A nanobody against the bacterial RNA-binding protein Hfq

The target is Hfq, with the sequence: MMKNQINAQDQFLNKVRRDRSPVVVELTAGRKLEGVIHSFDNFCLILRSKGDELIYKHAISSITTGEKIELFEEK

The starting design is a 117-residue nanobody: QVQLVESGGGLVQPGGSLRLSCAASRSISSINAVGWYRQAPGKERESVASHFRTGLIVYADSVKGRFTISRDNAKNTVYLQMNSLKPEDTAVYYCTTASTTEGNFSWGQGTQVTVSS

Predicted structure:
């Protein structure tokens, strides 16, 4: 009867965006990018460094932060 | 692998100032971001200030206007000037580097800052 699960993606992205903390984004092709996450939606995010890059989420392998992310179970 | 050593922490009264230094074991001119994190007792580690190689500087909202990050590439040193200190700034401050080529993040051992009346 489990209906909802932790939305780890949104909690992670919102935390690092809100805190303006730097992240390292690794793409599925292995290229790594660094910046701050400006904004995101269900499909992509804007990574800001010198300029802004739109990165589609399906091309991302991982996002690393220096912060500890505390996840909360919803409902 | 870069080694980072912080210094300059201490005990200071509210409204006072401290300047933190972070010495790197090798050149920081090629490192994409250098910065400072802090962790107060019983709280999660949080980003304080970041200085990107591109010139972008980012501060946490809680310190904006009071703290200034800078880097001196010739001395391989990162600085954090902390003014108008508040008790809420009490924490261990960690120097960090963020790199796309090594380990993603490197950390110093930290330096204690205590703001107490």
């Amino acid at each position: 009867m489990m209906k909802n699960q932790i939305n780890a993606q949104d909690q992670f992205l919102n935390k690092v965006r809100r805190d303006r903390s730097p992240v390292v984004v690794e793409l599925t092709a292995g290229r790594k990018l660094e910046g701050v996450i400006h904004s995101f939606d269900n499909f992509c995010l804007i990574l800001r460094s010198k300029g802004d890059e739109l990165i589609y989420k399906h091309a991302i392998s991982s996002i690393t932060t220096g912060e500890k992310i505390e996840l909360f179970e919803e409902k | 692998q870069v080694q980072l050593v912080e210094s300059g922490g201490g005990l200071v009264q509210p409204g006072g100032s401290l300047r933190l230094s972070c010495a790197a074991s090798r050149s920081i001119s090629s490192i994409n971001a250098v910065g400072w994190y802090r962790q107060a007792p019983g709280k999660e580690r949080e980003s304080v200030a970041s200085h990107f190689r591109t010139g972008l500087i980012v501060y946490a909202d809680s310190v904006k206007g009071r703290f200034t990050i800078s880097r001196d590439n010739a001395k391989n040193t990162v600085y954090l000037q902390m003014n108008s200190l508040k008790p809420e700034d009490t924490a261990v401050y960690y120097c960090t580097t963020a790199s796309t080529t090594e380990g993603n993040f490197s950390w110093g051992q930290g330096t204690q800052v205590t703001v107490s009346s």

All structures and outcomes here are computed, and none has been measured. Residues are numbered sequentially along each chain, not by an antibody scheme.

The nanobody lies across a patch of Hfq strands and loops. In CDR2, F52 rests on target P22, E34, G35 and V36, while its neighbours reach target R20 and R48 to K50. CDR1 meets target E34, and CDR3 covers target V24, K32 to E34 and T64 to G66. The framework lies along target G66 to K68, and its D61 forms a salt bridge with target R20. Each step makes swaps in the binder and is compared with the reference, the best design so far.

Step 1. Y59W/F105I alters CDR2's Y59, which only grazes target R20, and CDR3's F105, which lies against target P22 and T64 to G66. In this model, the pair appears to leave the binder worse at binding Hfq, and it is dropped. The variant cannot be placed with confidence. Losing the broad ring at 105 may be the cause, but the larger ring at 59 could contribute.

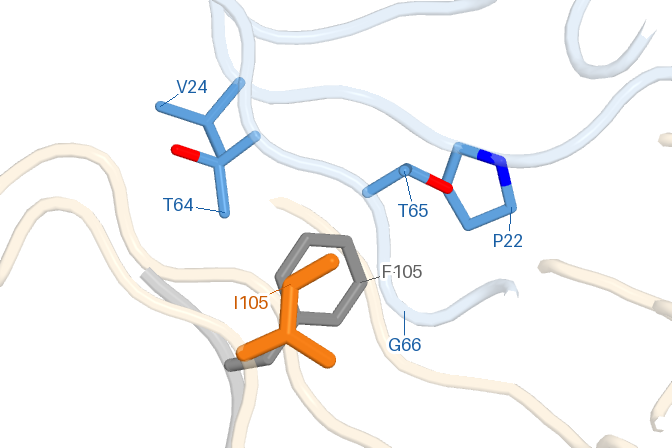
F105I beside target P22, V24 and T64 to G66, with the old side chain gray, the new one orange and target residues blue. These views use one predicted model apiece and draw its polar contacts as dashes; the discussion ignores those that don't recur across predictions.

Step 2. V58F/Y59E replaces a CDR2 valine that sits against target R20 and V36, along with the tyrosine that skims R20. When it is modeled, the complex is destabilized, so the reference stands. No reliable pose emerges. Phenylalanine may be too bulky at 58, or the tyrosine may help support the binder's own structure.

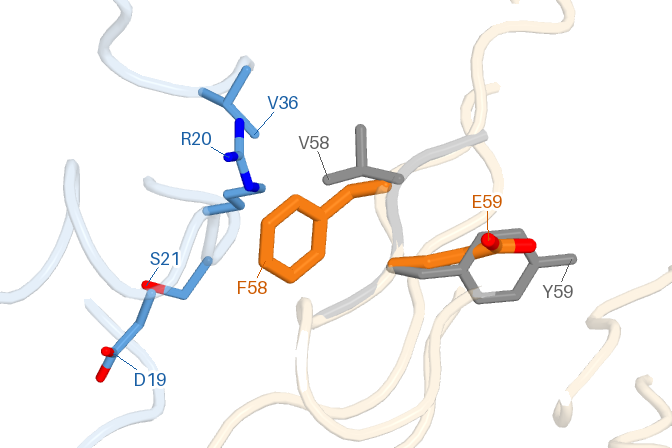
V58F/Y59E laid onto the earlier design's pose, near target D19, R20, S21 and V36.

Step 3. N32S/T54D changes CDR1's N32, hydrogen-bonded to target E34, and CDR2's T54, which leans on target K50. The pair has essentially no effect on predicted binding and is not kept. Binder S32 still touches E34 but loses the bond, while binder D54 gains one to the backbone of K50. The changes may cancel, or neither bond may be worth much.

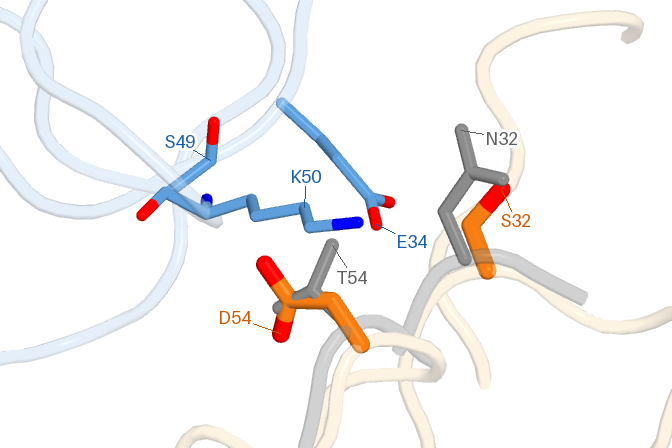
N32S/T54D with target E34, S49 and K50.

Step 4. L56F/G103T replaces a CDR2 leucine lying on target R48 and S49, and a CDR3 glycine with no stable contact. The prediction suggests better binding, and this becomes the reference. Binder F56 keeps the leucine's partners and also reaches target V36, while binder T103 finds no lasting partner. A flat ring suits the long arginine side chain and is the likelier source of the gain, though threonine could stiffen its loop.

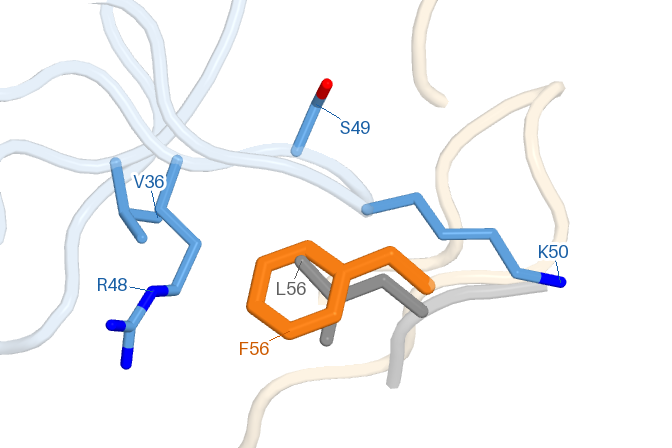
L56F among target V36, R48, S49 and K50.

Step 5. A33G/T100I alters CDR1's A33, whose backbone hydrogen-bonds to target E34, and CDR3's T100, which rests on target K32 and L33. The variant is predicted to be roughly affinity-neutral and is set aside. Glycine keeps the backbone bond, and isoleucine touches only K32. Binder R53 and T101 gain backbone bonds and binder Y37 meets target P22, but binder N104 lets go of target V24, K32 and T64. The rearrangement seems an even trade.

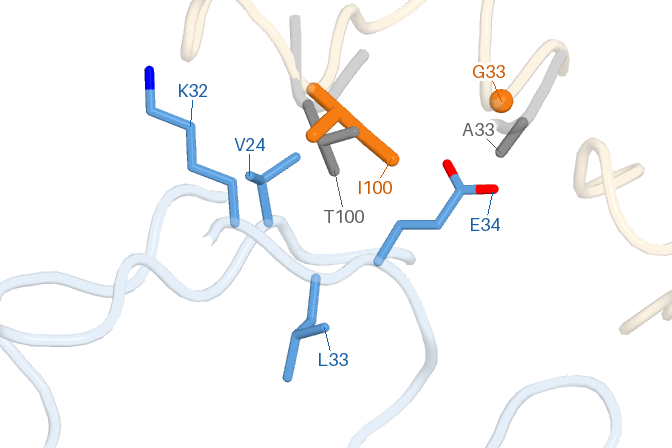
A33G/T100I with target V24, K32, L33 and E34.

Step 6. A33I/S50T enlarges that same alanine beside target E34, and a CDR2 serine that touches target P22. When the pair is introduced, the modeled complex is far tighter, and both swaps enter the reference. Binder I33 packs against P22 and E34 in place of the backbone bond, and binder T50 stays on P22. Binder N104 again loses its hold on target V24, K32 and T64. Added nonpolar surface around the proline ring probably outweighs those losses, although the two swaps' shares cannot be separated.

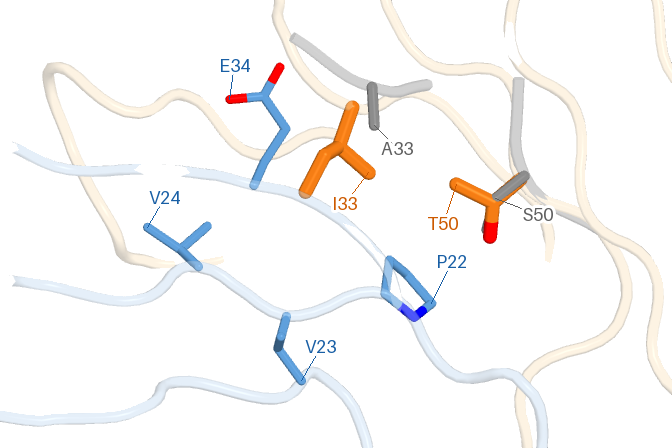
A33I/S50T facing target P22, V23, V24 and E34.

Step 7. T54N/V58T changes the threonine on target K50 and the valine on target R20 and V36. In this model, the binder appears no better or worse at binding, and the reference stands. Binder N54 hydrogen-bonds to target S49 and K50. Binder T58 keeps V36 but leaves R20, and binder T100 slips off target L33. The new bonds may merely offset the lost packing.

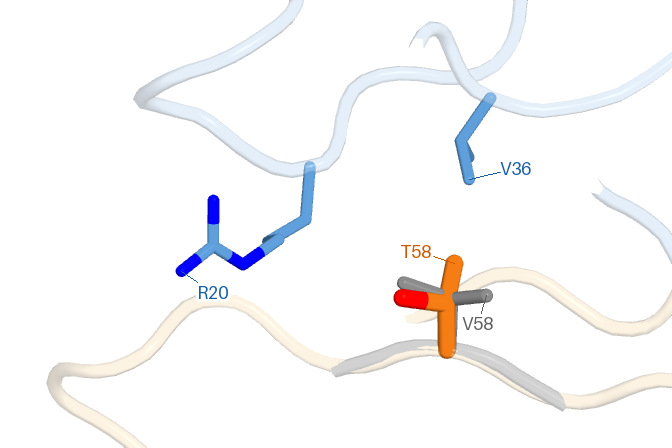
V58T beside target R20 and V36.

Step 8. I33H/F56H puts histidine in place of the isoleucine on target P22 and E34 and the phenylalanine now resting on target R48 and S49. When this is modeled, the complex is destabilized, and neither swap is kept. Binder H33 retains both partners and hydrogen-bonds to E34. Binder H56 bonds to the S49 backbone but leaves R48. Polar groups must give up water to bind, so these bonds may return less than the nonpolar packing did.

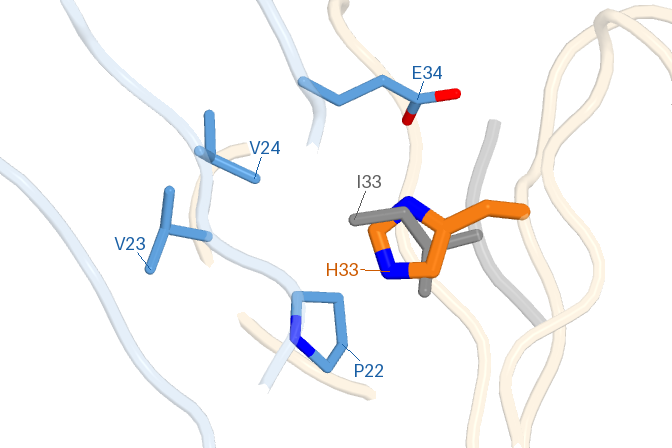
I33H with target P22, V23, V24 and E34.

Step 9. Y59F/T103I removes the hydroxyl from the tyrosine near target R20 and replaces the threonine that has by now settled on target V24. Predicted binding is about unchanged, so the reference stays. Binder F59 remains marginal, and binder I103 touches target K32 as well as V24. Neither hydroxyl seems essential.

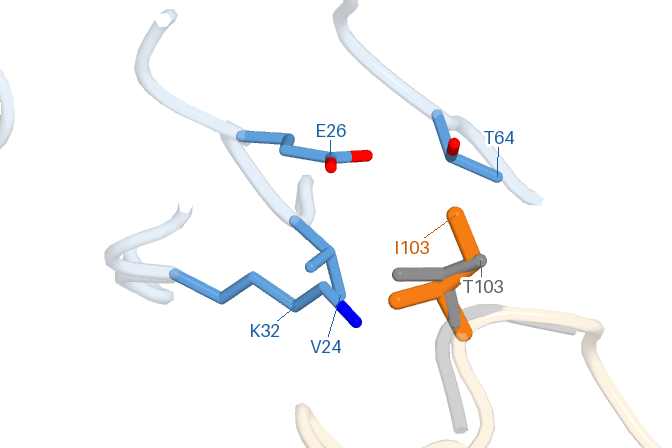
T103I near target V24, E26, K32 and T64.

Step 10. I33T/T101V changes the isoleucine on target P22 and E34, and a CDR3 threonine that just brushes target K32. The prediction suggests poorer binding, and the pair is discarded. Binder T33 hydrogen-bonds to E34 but no longer reaches P22, while binder V101 stays peripheral. Binder R53 gains a salt bridge to E34 as binder N32 withdraws from it. Lost cover over the proline is the likeliest cost.

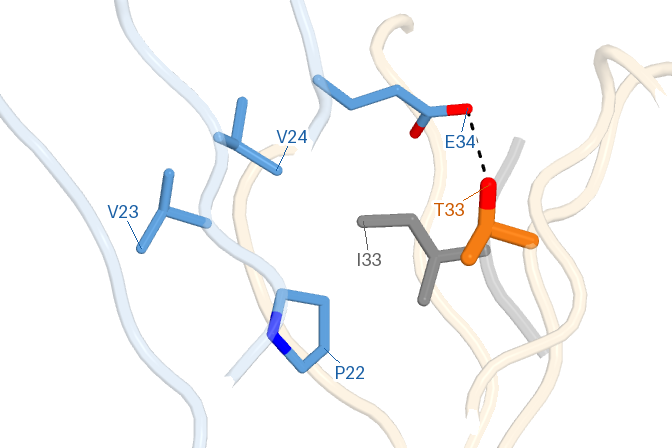
I33T facing target P22, V23, V24 and E34.

Step 11. F56S/V58D replaces the ring on target R48 and S49 and the valine on target R20 and V36. The variant is predicted to be strongly affinity-reducing and is dropped. Binder S56 bonds to the backbone of target S49 and K50 but abandons R48. Binder D58 keeps its neighbours and forms a salt bridge with R20, while binder S47 loses its backbone bond to target E67. The bridge apparently cannot pay for removing the ring and placing a charge against nonpolar V36.

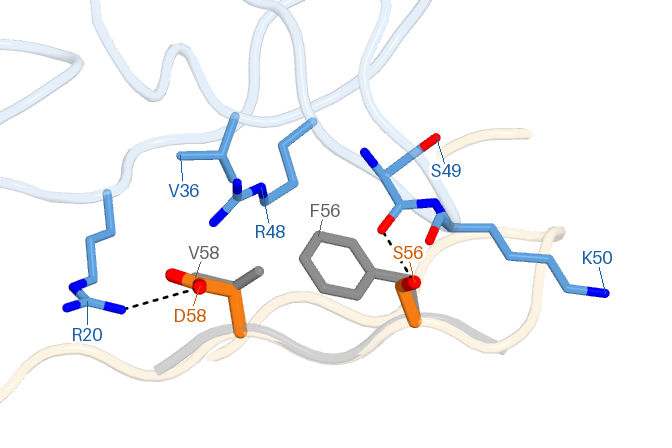
F56S/V58D with target R20, V36 and R48 to K50.

Step 12. I33Y/T103D alters the isoleucine on target P22 and E34 and the threonine on target V24. When the pair is introduced, the modeled complex is far weaker, and the reference holds. Binder Y33 touches the same residues as isoleucine, and binder D103 trades V24 for a salt bridge with target K32. The contacts alone do not explain so large a fall, though crowding by tyrosine and the uncovering of V24 are both possible.

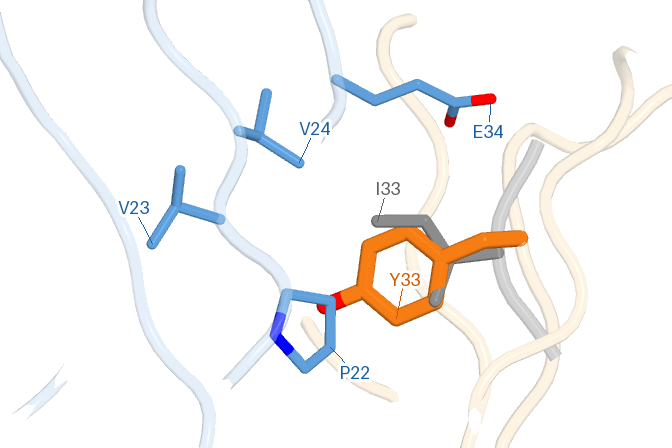
I33Y against target P22, V23, V24 and E34.

Step 13. F52N/T100W replaces the ring spanning target P22 and E34 to V36, and the threonine now lying along target K32 to E34. In this model, the binder appears much worse at binding, and the pair is rejected. Its position on Hfq becomes uncertain. Asparagine would leave a central surface poorly covered, and tryptophan may not fit against the strand, so either could be responsible.

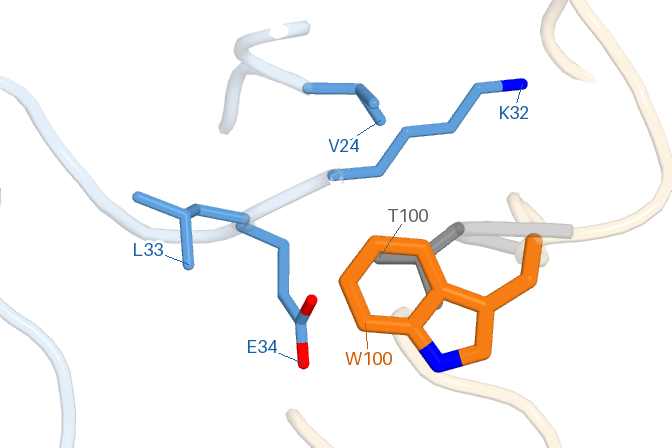
T100W beside target V24, K32, L33 and E34.

Step 14. T54D/V58I revisits the threonine on target K50 and the valine on target R20 and V36. When it is modeled, the complex is largely unaffected, so the reference stays. Binder D54 hydrogen-bonds to target S49 and K50, and binder I58 keeps both of the valine's partners. Binder N32 regains its bond to target E34, while binder S47 loses its bond to target E67. As in steps 3 and 7, extra bonds at 54 bring no net gain, perhaps because water serves this loop equally well.

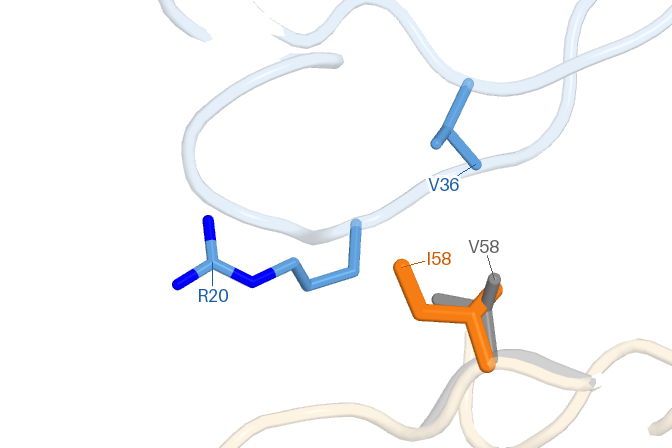
V58I with target R20 and V36.

Step 15. I33T/Y59W changes the isoleucine on target P22 and E34 and the tyrosine at the fringe of target R20. The pair weakens predicted binding and is not kept. Binder T33 again exchanges packing for a bond to E34, and binder W59 hardly engages the target. Binder N104 recovers bonds to target K32 and T64, while the framework loosens from target E67 and K68. With a second companion swap giving the same outcome as step 10, I33T is the probable cause.

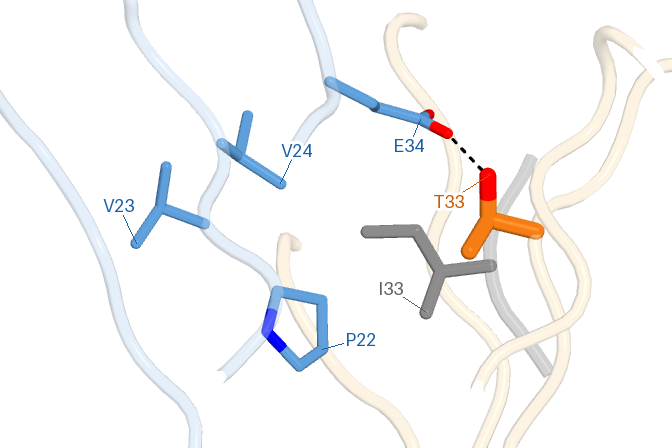
I33T near target P22, V23, V24 and E34.

Step 16. T54V/F56I replaces the threonine on target K50 and the phenylalanine on target R48 and S49. The prediction suggests poorer binding, and the reference stands. Binder V54 stays on K50, but binder I56 also turns to K50, leaving R48 and S49. Nonpolar character alone seems insufficient at 56, where shape and reach probably matter too.

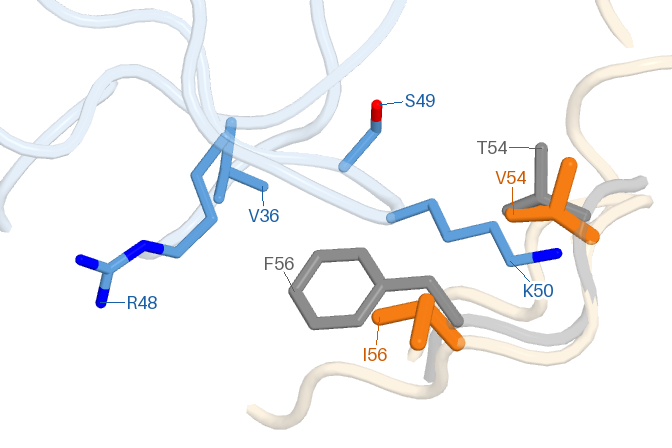
T54V/F56I with target V36, R48, S49 and K50.

The best design is the one from step 6, carrying A33I/S50T/L56F/G103T. It is predicted to bind far better than the start, with an interface modeled at moderate confidence.

Its sequence is: QVQLVESGGGLVQPGGSLRLSCAASRSISSINIVGWYRQAPGKERESVATHFRTGFIVYADSVKGRFTISRDNAKNTVYLQMNSLKPEDTAVYYCTTASTTETNFSWGQGTQVTVSS

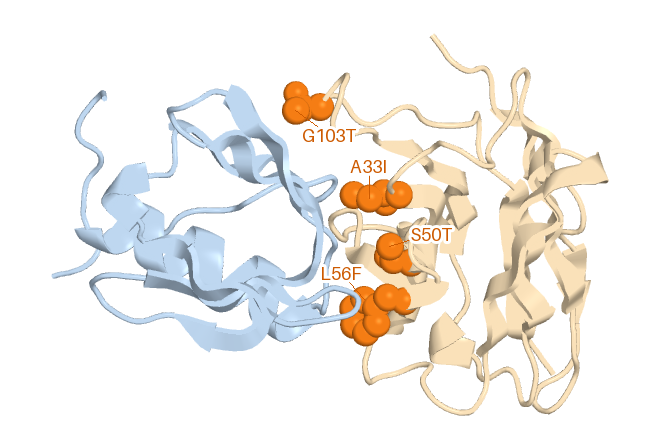
The final complex, with Hfq pale blue, the nanobody pale orange and the side chains that differ from the start as orange spheres.

On this face of Hfq, the predictions favor close nonpolar packing around target P22 and E34, supplied by binder I33, T50 and F52. Position 33 does best with isoleucine, and the variants carrying threonine, histidine or tyrosine there all fall behind. At binder 56 they favor phenylalanine over target R48 and S49, and at 58 a compact, uncharged side chain against target V36. Binder F105 over target T64 to G66 and the framework contacts, including the D61 bridge to target R20, persist from start to finish, though their individual worth is untested.

There is latitude at binder 54, which accepts threonine, asparagine or aspartate, and at 103, where threonine or isoleucine covers target V24. The predictions argue against shrinking the rings at binder 52, 56 and 105, and against large aromatics at 33, 58 and 100, although each was tried only alongside another swap. Above all, they discourage giving up packing to gain a hydrogen bond or salt bridge, even beside Hfq's charged residues.